The target is a FecR family protein from Hyphomicrobiales. The site is a patch of β-strands and their connecting loops, with a helix alongside.

Target sequence: MVLLGLATGWQLAPAGLLADYRSGIGERRTISLADGSQMELGPGSAADVTFGGGQRSVRLVAGEAFFTVARNAGRPFVVEAGQGKVEVLGTAFDVKLRADDGVEVVVTESTVAVSAARGEPVRVSQGQGVSFDRAGLSPVRPADLDSAQAWRQDQLVFHDAPLSTVLAELRRYRRGHVQLIGSNLGERRVTAVFDARHIDAALDSIARSLDLRVLRATNWLIALVPA

The starting design was a helical minibinder of 83 residues: DERDKLVAQFMQIAEEKLEFLYENAKTEERREFAREKMEELEKKRRNFEENGLDEEAMKEFADLFQEVDREYEALAAELKKQQ

Predicted starting complex, target first:
């Protein structure tokens, strides 16, 4: 007999340590949920699952997850993240919780309802996405489905992205820290496709393309500086 | 020698970020974070001076740096939104 999960006072530090499901740095996991739905956790992710009461609830505490939800109009499926939620009856969609507590939602099948702390709920249909944070919802816009789902095929895709954004994404794929040392380096732009299984090579490629040097204090503490 | 200089630079950067956090904290929680992490940083500095650059200790320092950087960026973003 196993008595897991009976500790009093659940705590979530570091992010999602006591979550029902977790994925490590660089690790993807596919979980089959009790209702027949599937949840695919991206690297560095954590989620709590609570099925009961007339709804199916998931709270994404860290990282990114892709959901393929079994249709059940009588028990809505709700994903909570940051300051809002995504409600569905049976669809497929991606939810990413960024480090700044912003949330991105991209719908690959059918339609979802997205609500945030402020603003009216919106419907987001196949091929569209929306983001939200404490300030409310963004406009619903067309989404690049291939880029949004690339991580499910071990790819990272960036289009004219600030280096700071690129490095923030890499933190879920590689343990350690990459520090920019120099003026305005974070605003330099990256357009590239990387193999998520070879992040050190991606970092070297980025440095070369931006005329930066890679300096390693150790494997886990790296600086990018002007060449 | 170059590695030692780089590590010292990271220590200085972390200290500057913690000073920023302490000086601009709007909550006691953030001030306590900055104080606590500064104490941790000083302990790691002394350890490196006494015991050299052990790889496991460097891994722990990298984790500390990342925690500090994350909180620093959060506060900087909050202050930017208030402008």
């Amino acid at each position: 007999m196993v008595l897991l999960g009976l500790a009093t006072g659940w705590q979530l530090a570091p992010a999602g340590l006591l979550a029902d499901y977790r994925s490590g740095i660089g690790e993807r996991r596919t979980i089959s949920l009790a209702d027949g739905s599937q949840m695919e956790l991206g690297p560095g992710s954590a989620a709590d699952v609570t099925f009961g009461g007339g709804q199916r609830s998931v709270r994404l505490v860290a990282g990114e997850a892709f959901f393929t939800v079994a249709r059940n109009a009588g028990r809505p499926f709700v994903v909570e993240a940051g300051q809002g939620k995504v409600e569905v009856l049976g669809t497929a969609f991606d939810v990413k919780l960024r480090a700044d507590d912003g949330v991105e939602v991209v719908v690959t099948e059918s339609t979802v309802a997205v609500s945030a702390a402020r603003g009216e709920p919106v419907r987001v249909s196949q091929g569209q996405g929306v983001s939200f944070d404490r300030a409310g919802l963004s406009p619903v816009r067309p989404a690049d489905l291939d880029s949004a789902q690339a991580w499910r095929q071990d790819q990272l895709v960036f289009h004219d992205a600030p280096l700071s954004t690129v490095l923030a994404e890499l933190r879920r794929y590689r343990r350690g820290h990459v520090q920019l040392i120099g003026s305005n380096l974070g605003e330099r732009r990256v357009t590239a496709v990387f193999d998520a299984r070879h992040i050190d090579a991606a970092l070297d490629s980025i440095a070369r393309s931006l005329d930066l040097r890679v300096l390693r204090a150790t494997n886990w503490l790296i600086a990018l500086v002007p060449a | 020698d170059e590695r030692d200089k780089l590590v010292a630079q990271f220590m200085q950067i972390a200290e500057e970020k913690l000073e920023f956090l302490y000086e601009n904290a709007k909550t006691e929680e953030r001030r306590e974070f900055a104080r606590e992490k500064m104490e941790e940083l000083e302990k790691k500095r002394r350890n490196f001076e006494e015991n050299g650059l052990d790889e496991e200790a460097m891994k722990e320092f990298a984790d500390l740096f990342q925690e500090v950087d994350r909180e620093y960026e959060a506060l900087a973003a909050e202050l930017k939104k208030q402008q």

All structures and effects on binding here were computed rather than measured, and may be mistaken.

At the start, the binder's first helix laid Leu6, Phe10 and Ile13 across the target's strands. Its third helix put Phe61, Ala62 and Phe65 against target Leu221, while Asp69 paired with target Arg171. Each round modified the working design, meaning the best one so far.

Round 1, Met58→Phe/Gln66→Asn, was predicted to leave binding about the same, so neither change was kept. Phe58 traded target Ala217 for Trp220 and Leu221. Asn66 hydrogen-bonded to target His177 and the Gly176 backbone, which glutamine had only grazed. However, the binder shifted and its Ala62 left target Leu221, so gains and losses may have cancelled.

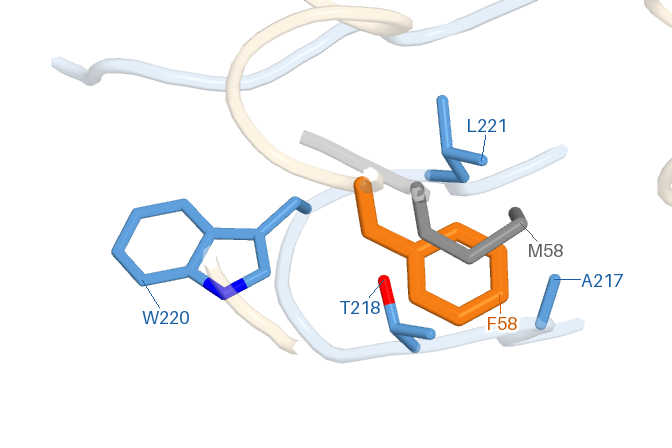
Met58→Phe beside target Ala217, Thr218, Trp220 and Leu221, with the old side chain gray, the new one orange and target residues blue. Each close-up shows one of several predicted models, with close polar atoms joined by dashes; the text counts only contacts that most of the models share.

Round 2 tried Leu6→Met/Ile13→Leu, which was predicted to diminish binding and was dropped. Met6 kept leucine's partners, but Leu13 lay against target Gln179 instead of Ile181, and binder Phe10 lost target Ala223. Both changes preserved hydrophobicity, which suggests that side-chain shape also mattered on these strands.

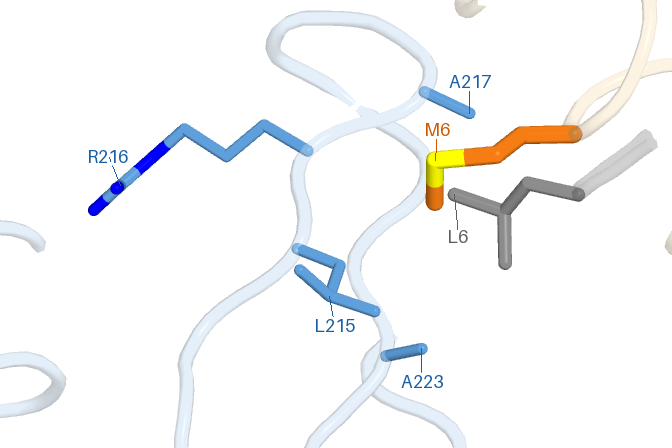
Leu6→Met against target Leu215, Arg216, Ala217 and Ala223.

In round 3, Glu29→Ala/Lys59→Arg/Ala74→Leu was expected to bind about as well as the working design, which stayed in place. Position 29 had no stable target partner, and Leu74 only brushed target Ala99. Arg59, like lysine, rested on target Trp220 with its positive charge near target Arg175, so the local chemistry hardly changed.

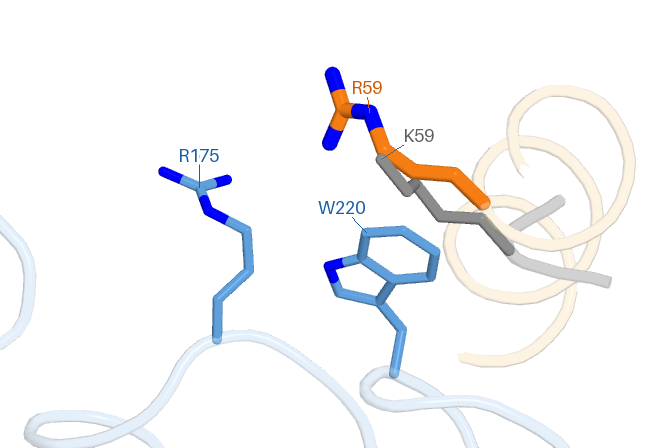
Lys59→Arg near target Arg175 and Trp220.

Round 4, Ala62→Lys/Gln66→Arg, was expected to give a much weaker binder and was discarded. No reliable complex emerged. Ala62 had sat against target Trp220 and Leu221, and Gln66 near target Arg171, so two long, positive side chains may have brought both crowding and repulsion.

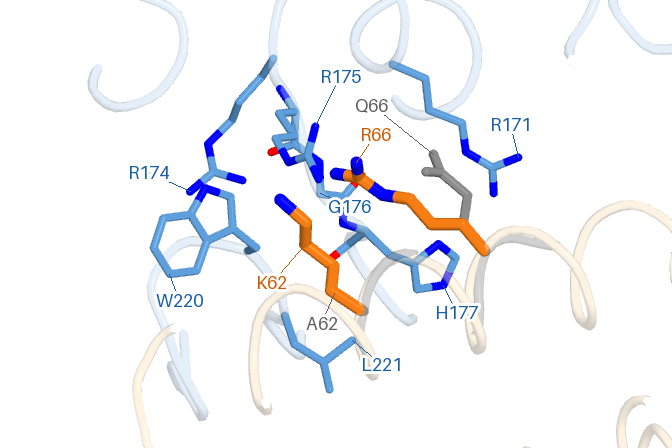
Ala62→Lys/Gln66→Arg laid onto the working design's pose, near target Arg171, Arg175, Trp220 and Leu221.

Round 5 combined Phe10→Gly/Ile13→Leu/Ala62→Gly and was predicted to diminish binding greatly. The variant could not be placed with confidence and was set aside. Phe10 had reached target Gln179, Ala217, Leu221, Ile222 and Ala223. Glycine would leave that largely hydrophobic patch uncovered, and it also tends to destabilize helices.

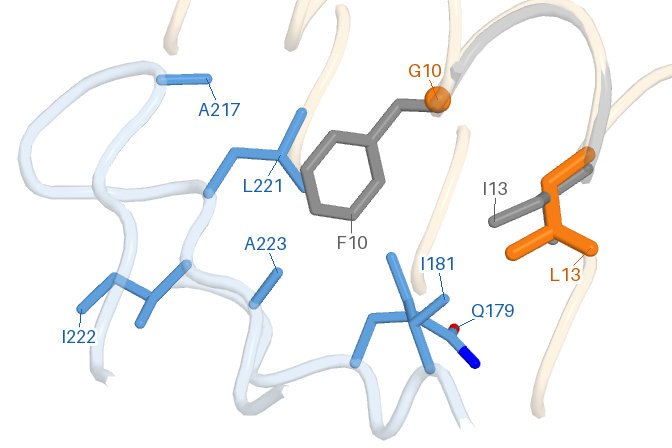
Phe10→Gly/Ile13→Leu overlaid on the working design's pose, with target Gln179, Ile181, Leu221 and Ala223.

With Arg3→Val/Gln9→Phe/Glu55→Ser, the round 6 design was expected to be a far weaker binder and was not kept. Arg3 had hydrogen-bonded to the backbone of target Ala217 and Glu55 to target Thr218, while Gln9 had skimmed target Ile181. Shorter side chains may have fallen short of those bonds, but without a dependable complex the cause stayed open.

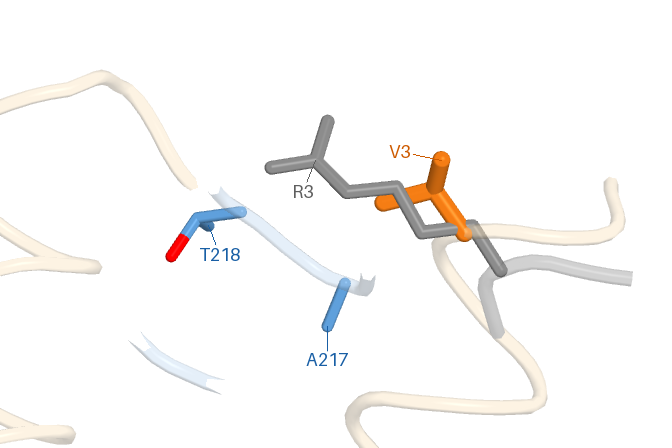
Arg3→Val beside target Ala217 and Thr218.

Round 7 tried Phe10→Met/Glu55→Gln/Met58→Gln, which was predicted to boost binding greatly and became the working design. Met10 gave up target Ala217 but kept the ring's other partners. Position 55 lost its hydrogen bond to target Thr218, and Gln58 supplied one instead while lying against target Trp220.

The binder also shifted, bringing its Leu6 onto target Ala223, its Gln9 onto target Ile181, and its Ala62 from target Leu221 to Gly176. A flexible methionine and an amide suited to threonine's hydroxyl may have let the helices settle better, though no change was tested alone.

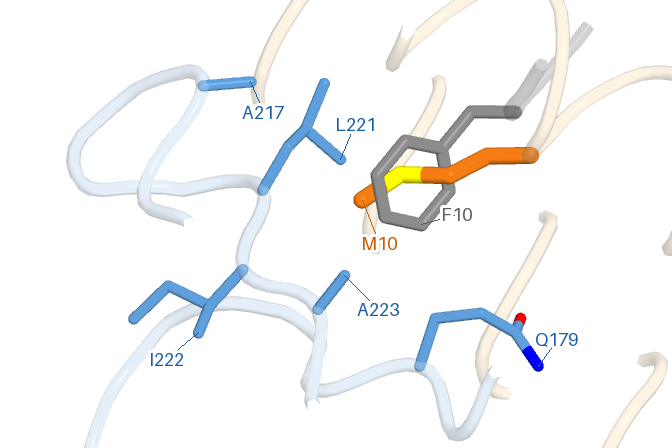
Phe10→Met among target Gln179, Ala217, Leu221, Ile222 and Ala223.

Round 8, Gln58→Phe/Gln66→Asn, was predicted to diminish binding sharply and was rejected. The bound arrangement was uncertain, but phenylalanine could not have replaced Gln58's hydrogen bond to target Thr218. The same two residues had been tolerated in round 1, so their effect apparently depended on the surrounding interface.

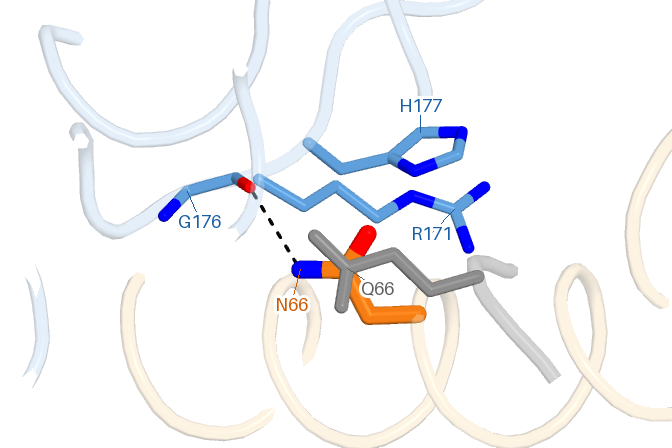
Gln66→Asn near target Arg171, Gly176 and His177.

Round 9, Glu36→Gln/Gln66→Asn, was expected to give a stronger binder, and both changes were carried forward. Gln66 had by now been hydrogen-bonding to the backbone of target Gly176 and touching His177. Asn66 kept both interactions, added a hydrogen bond to His177 and met target Arg171. The shorter amide probably fitted this polar spot better. Position 36 made no lasting target contact, although a contribution from it could not be excluded.

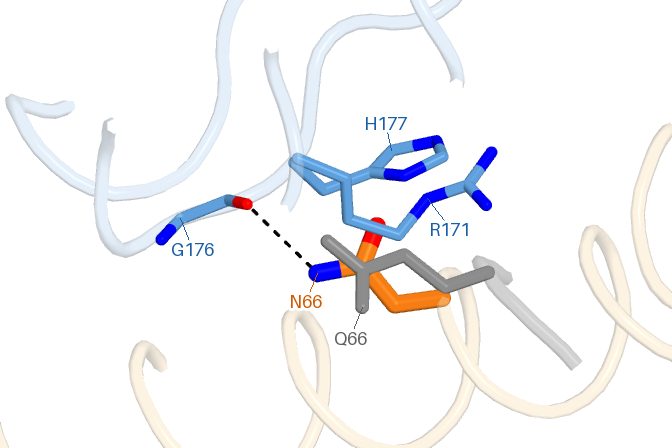
Gln66→Asn with target Arg171, Gly176 and His177.

In round 10, Lys59→Met/Asn66→Tyr was predicted to diminish binding and was dropped. Met59 stayed on target Trp220 and added Arg175, but Tyr66 lost both of asparagine's hydrogen bonds. The binder moved, and its Asp63 replaced its Glu73 as the salt-bridge partner of target Arg171. The ring may have been too large to bond where the amide had.

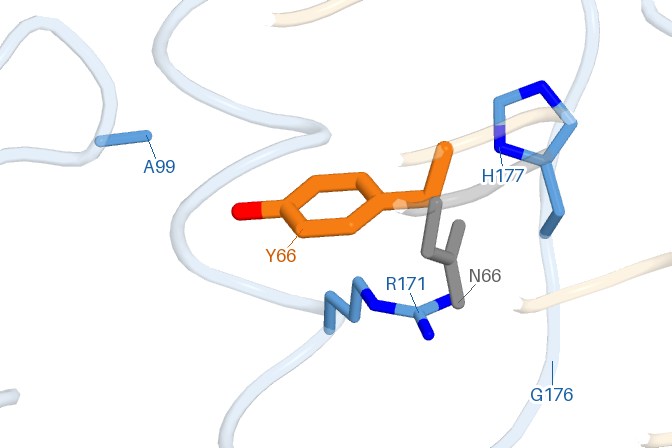
Asn66→Tyr beside target Ala99, Arg171, Gly176 and His177.

Round 11 introduced Met10→Tyr/Glu29→Tyr, and the result was expected to be a much weaker binder. It had no trustworthy placement and was abandoned. Glu29 had been marginal, whereas Met10 had nestled against target Leu221, Ile222 and Ala223. Since phenylalanine had once fitted there, tyrosine's hydroxyl or the binder's shifted seating may have been the obstacle.

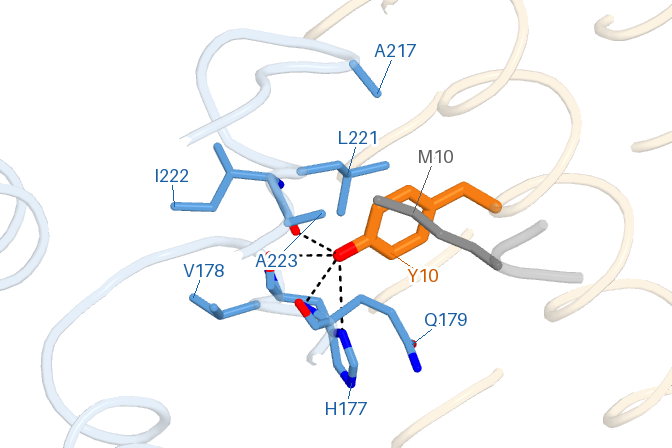
Met10→Tyr among target Gln179, Leu221, Ile222 and Ala223.

Lys17→Phe/Gln58→Ala/Lys59→Phe, in round 12, was predicted to diminish binding severely and was not kept. The new contacts could not be established. Lys17 had only grazed target Gln179, but Ala58 could not offer glutamine's hydrogen bond to target Thr218, and a rigid ring at binder position 59 may have fitted poorly against target Trp220.

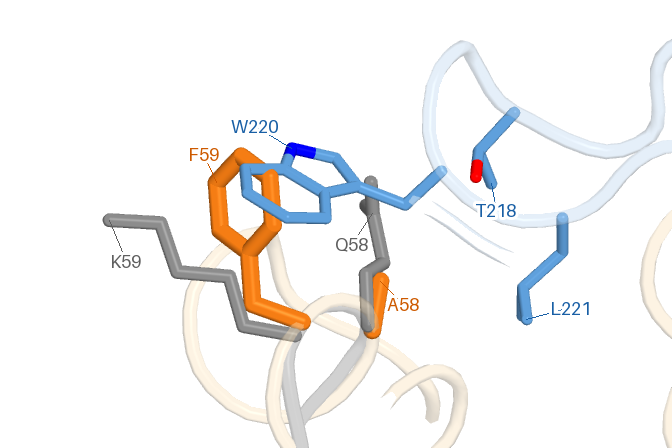
Gln58→Ala/Lys59→Phe laid onto the working design's pose, with target Thr218, Trp220 and Leu221.

Round 13, Arg3→His/Leu6→Pro, was expected to yield a far weaker binder and was discarded. Arg3 had touched target Ala217, and Leu6 had covered target Leu215, Ala217 and Ala223. There was no credible complex to inspect, but proline lacks the backbone NH used in helical hydrogen bonding, so it plausibly distorted the helix while removing leucine's packing.

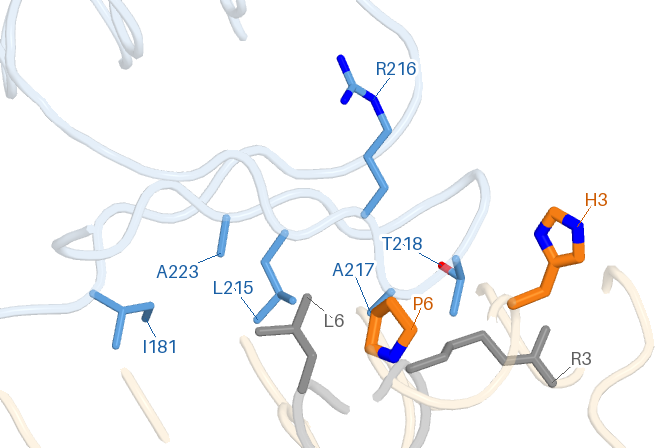
Arg3→His/Leu6→Pro near target Leu215, Ala217 and Ala223.

Round 14 tried Glu67→His/Glu71→Gln, which was predicted to diminish binding, so the working design stood. Neither glutamate had a steady target partner, and His67 merely brushed target Leu12 and Ala13. Yet the binder shifted, separating its Met10 from target Gln179, its Phe65 from target Leu221 and its Glu73 from target Arg171. The cost seemed indirect.

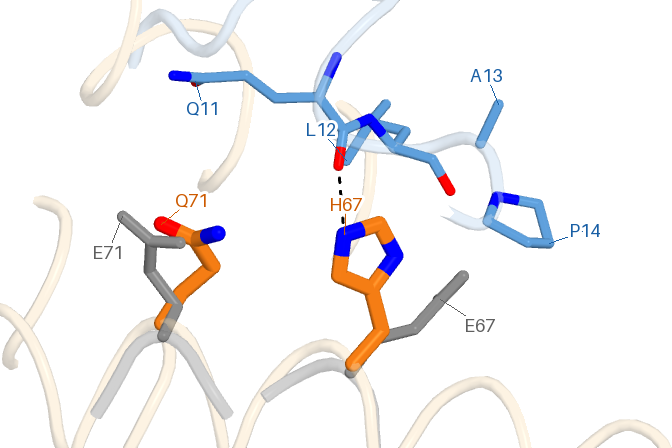
Glu67→His/Glu71→Gln with target Gln11, Leu12, Ala13 and Pro14.

The round 15 design, Arg3→Tyr/Ile13→Lys/Glu73→Leu, was expected to be a weaker binder and was set aside. Tyr3 still met target Ala217, but binder positions 9 and 13 both lost target Ile181. Leu73 gave up the salt bridge to target Arg171, although binder Asp69 took it over. Uncovering hydrophobic Ile181, as in round 2, was one plausible cost.

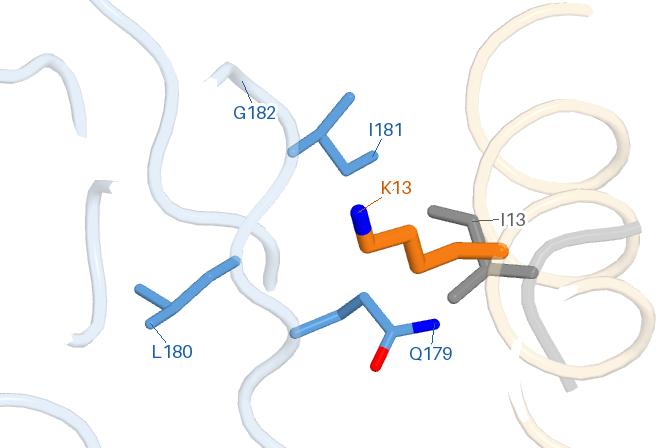
Ile13→Lys beside target Gln179 and Ile181.

In round 16, Arg30→Glu/Leu53→Tyr/Asn66→Gln was predicted to diminish binding greatly and was rejected. Positions 30 and 53 had little or no target contact, while Gln66 lost the hydrogen bonds to target Gly176 and His177. The binder moved, its Leu6 leaving target Ala223 and its Met10 leaving target Ile222. Glutamine had served at position 66 in round 7, so the other changes probably shared responsibility.

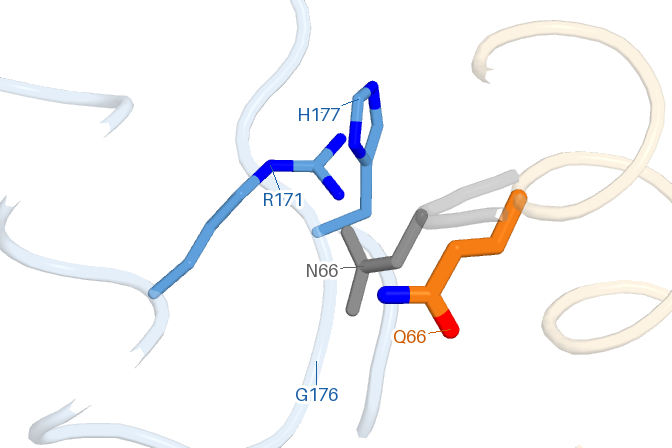
Asn66→Gln near target Arg171, Gly176 and His177.

Round 17, Glu67→Met/Glu71→Gln, was expected to produce a weaker binder and was dropped. Neither position engaged the target before or after, so their own contacts did not explain this. Elsewhere, binder Gln58 lost its hydrogen bond to target Thr218, and binder Met10 left target Gln179. As in round 14, removing two negative charges may have mattered near an arginine-rich site.

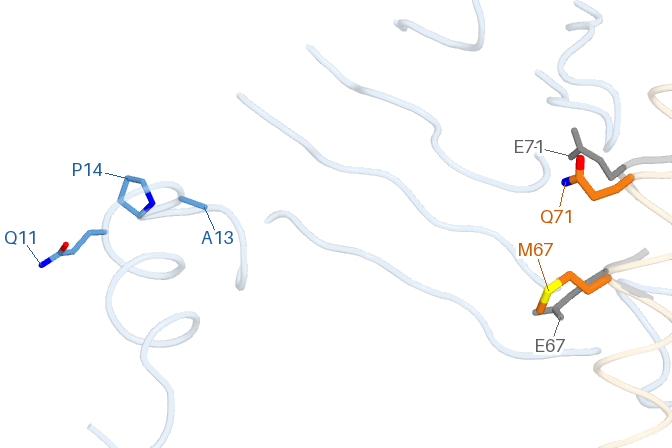
Glu67→Met/Glu71→Gln with target Gln11, Ala13 and Pro14.

Round 18 tried Gln9→Lys/Phe65→Arg, which was predicted to diminish binding and was not kept. Lys9 stayed against target Ile181, though binder Ile13 lost it. Arg65 hydrogen-bonded to target His177 and Gln179 but surrendered phenylalanine's contact with target Leu221. The new polar bonds apparently did not repay the lost hydrophobic packing.

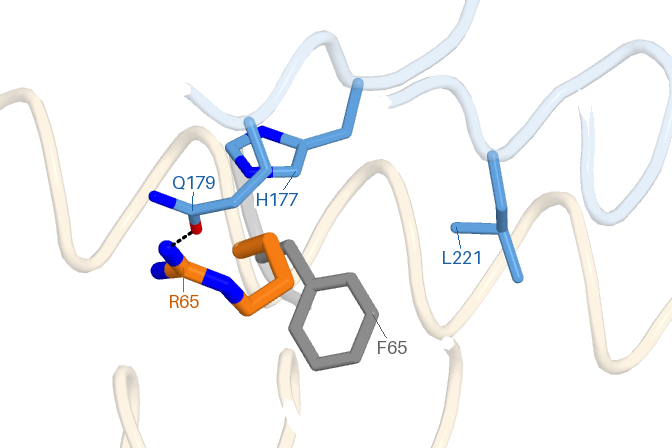
Phe65→Arg beside target His177, Gln179 and Leu221.

The best design overall came from round 9 and carried Phe10→Met/Glu36→Gln/Glu55→Gln/Met58→Gln/Gln66→Asn. It was expected to be a much stronger binder than the start, and its interface was modelled with confidence.

Final sequence: DERDKLVAQMMQIAEEKLEFLYENAKTEERREFARQKMEELEKKRRNFEENGLDQEAQKEFADLFNEVDREYEALAAELKKQQ

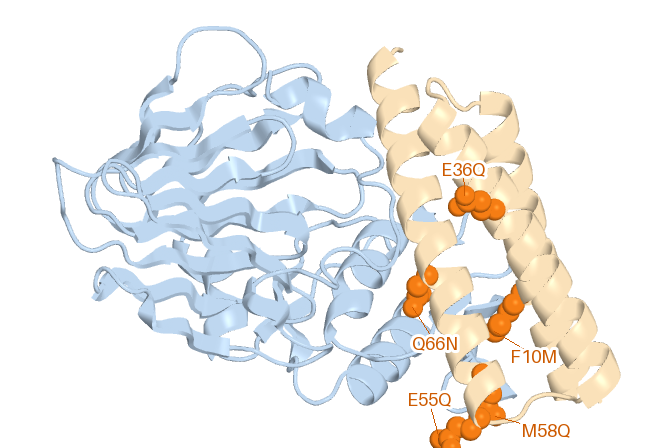
The final complex, with the target pale blue, the binder pale orange and side chains that differ from the start as orange spheres.

For this target, the predictions favored hydrophobic packing edged by well-placed amides, although every position was changed alongside others. On the binder's first helix, that meant Leu6 on target Leu215, Ala217 and Ala223, flexible Met10 on target Leu221 through Ala223, and Ile13 on target Ile181. On the third helix, they favored Phe61 and Phe65 over target Leu221, small Ala62 by target Gly176, Gln58 bonding to target Thr218, and Asn66 bonding to target Gly176 and His177. They also favored keeping that helix acidic, with Glu73 facing target Arg171 and Glu67 and Glu71 retained.

The predictions disfavored variants with glycine or proline in the binder's contact helices, tyrosine at 10, long or bulky replacements for Asn66, or positive charges at 13, 62 and 65.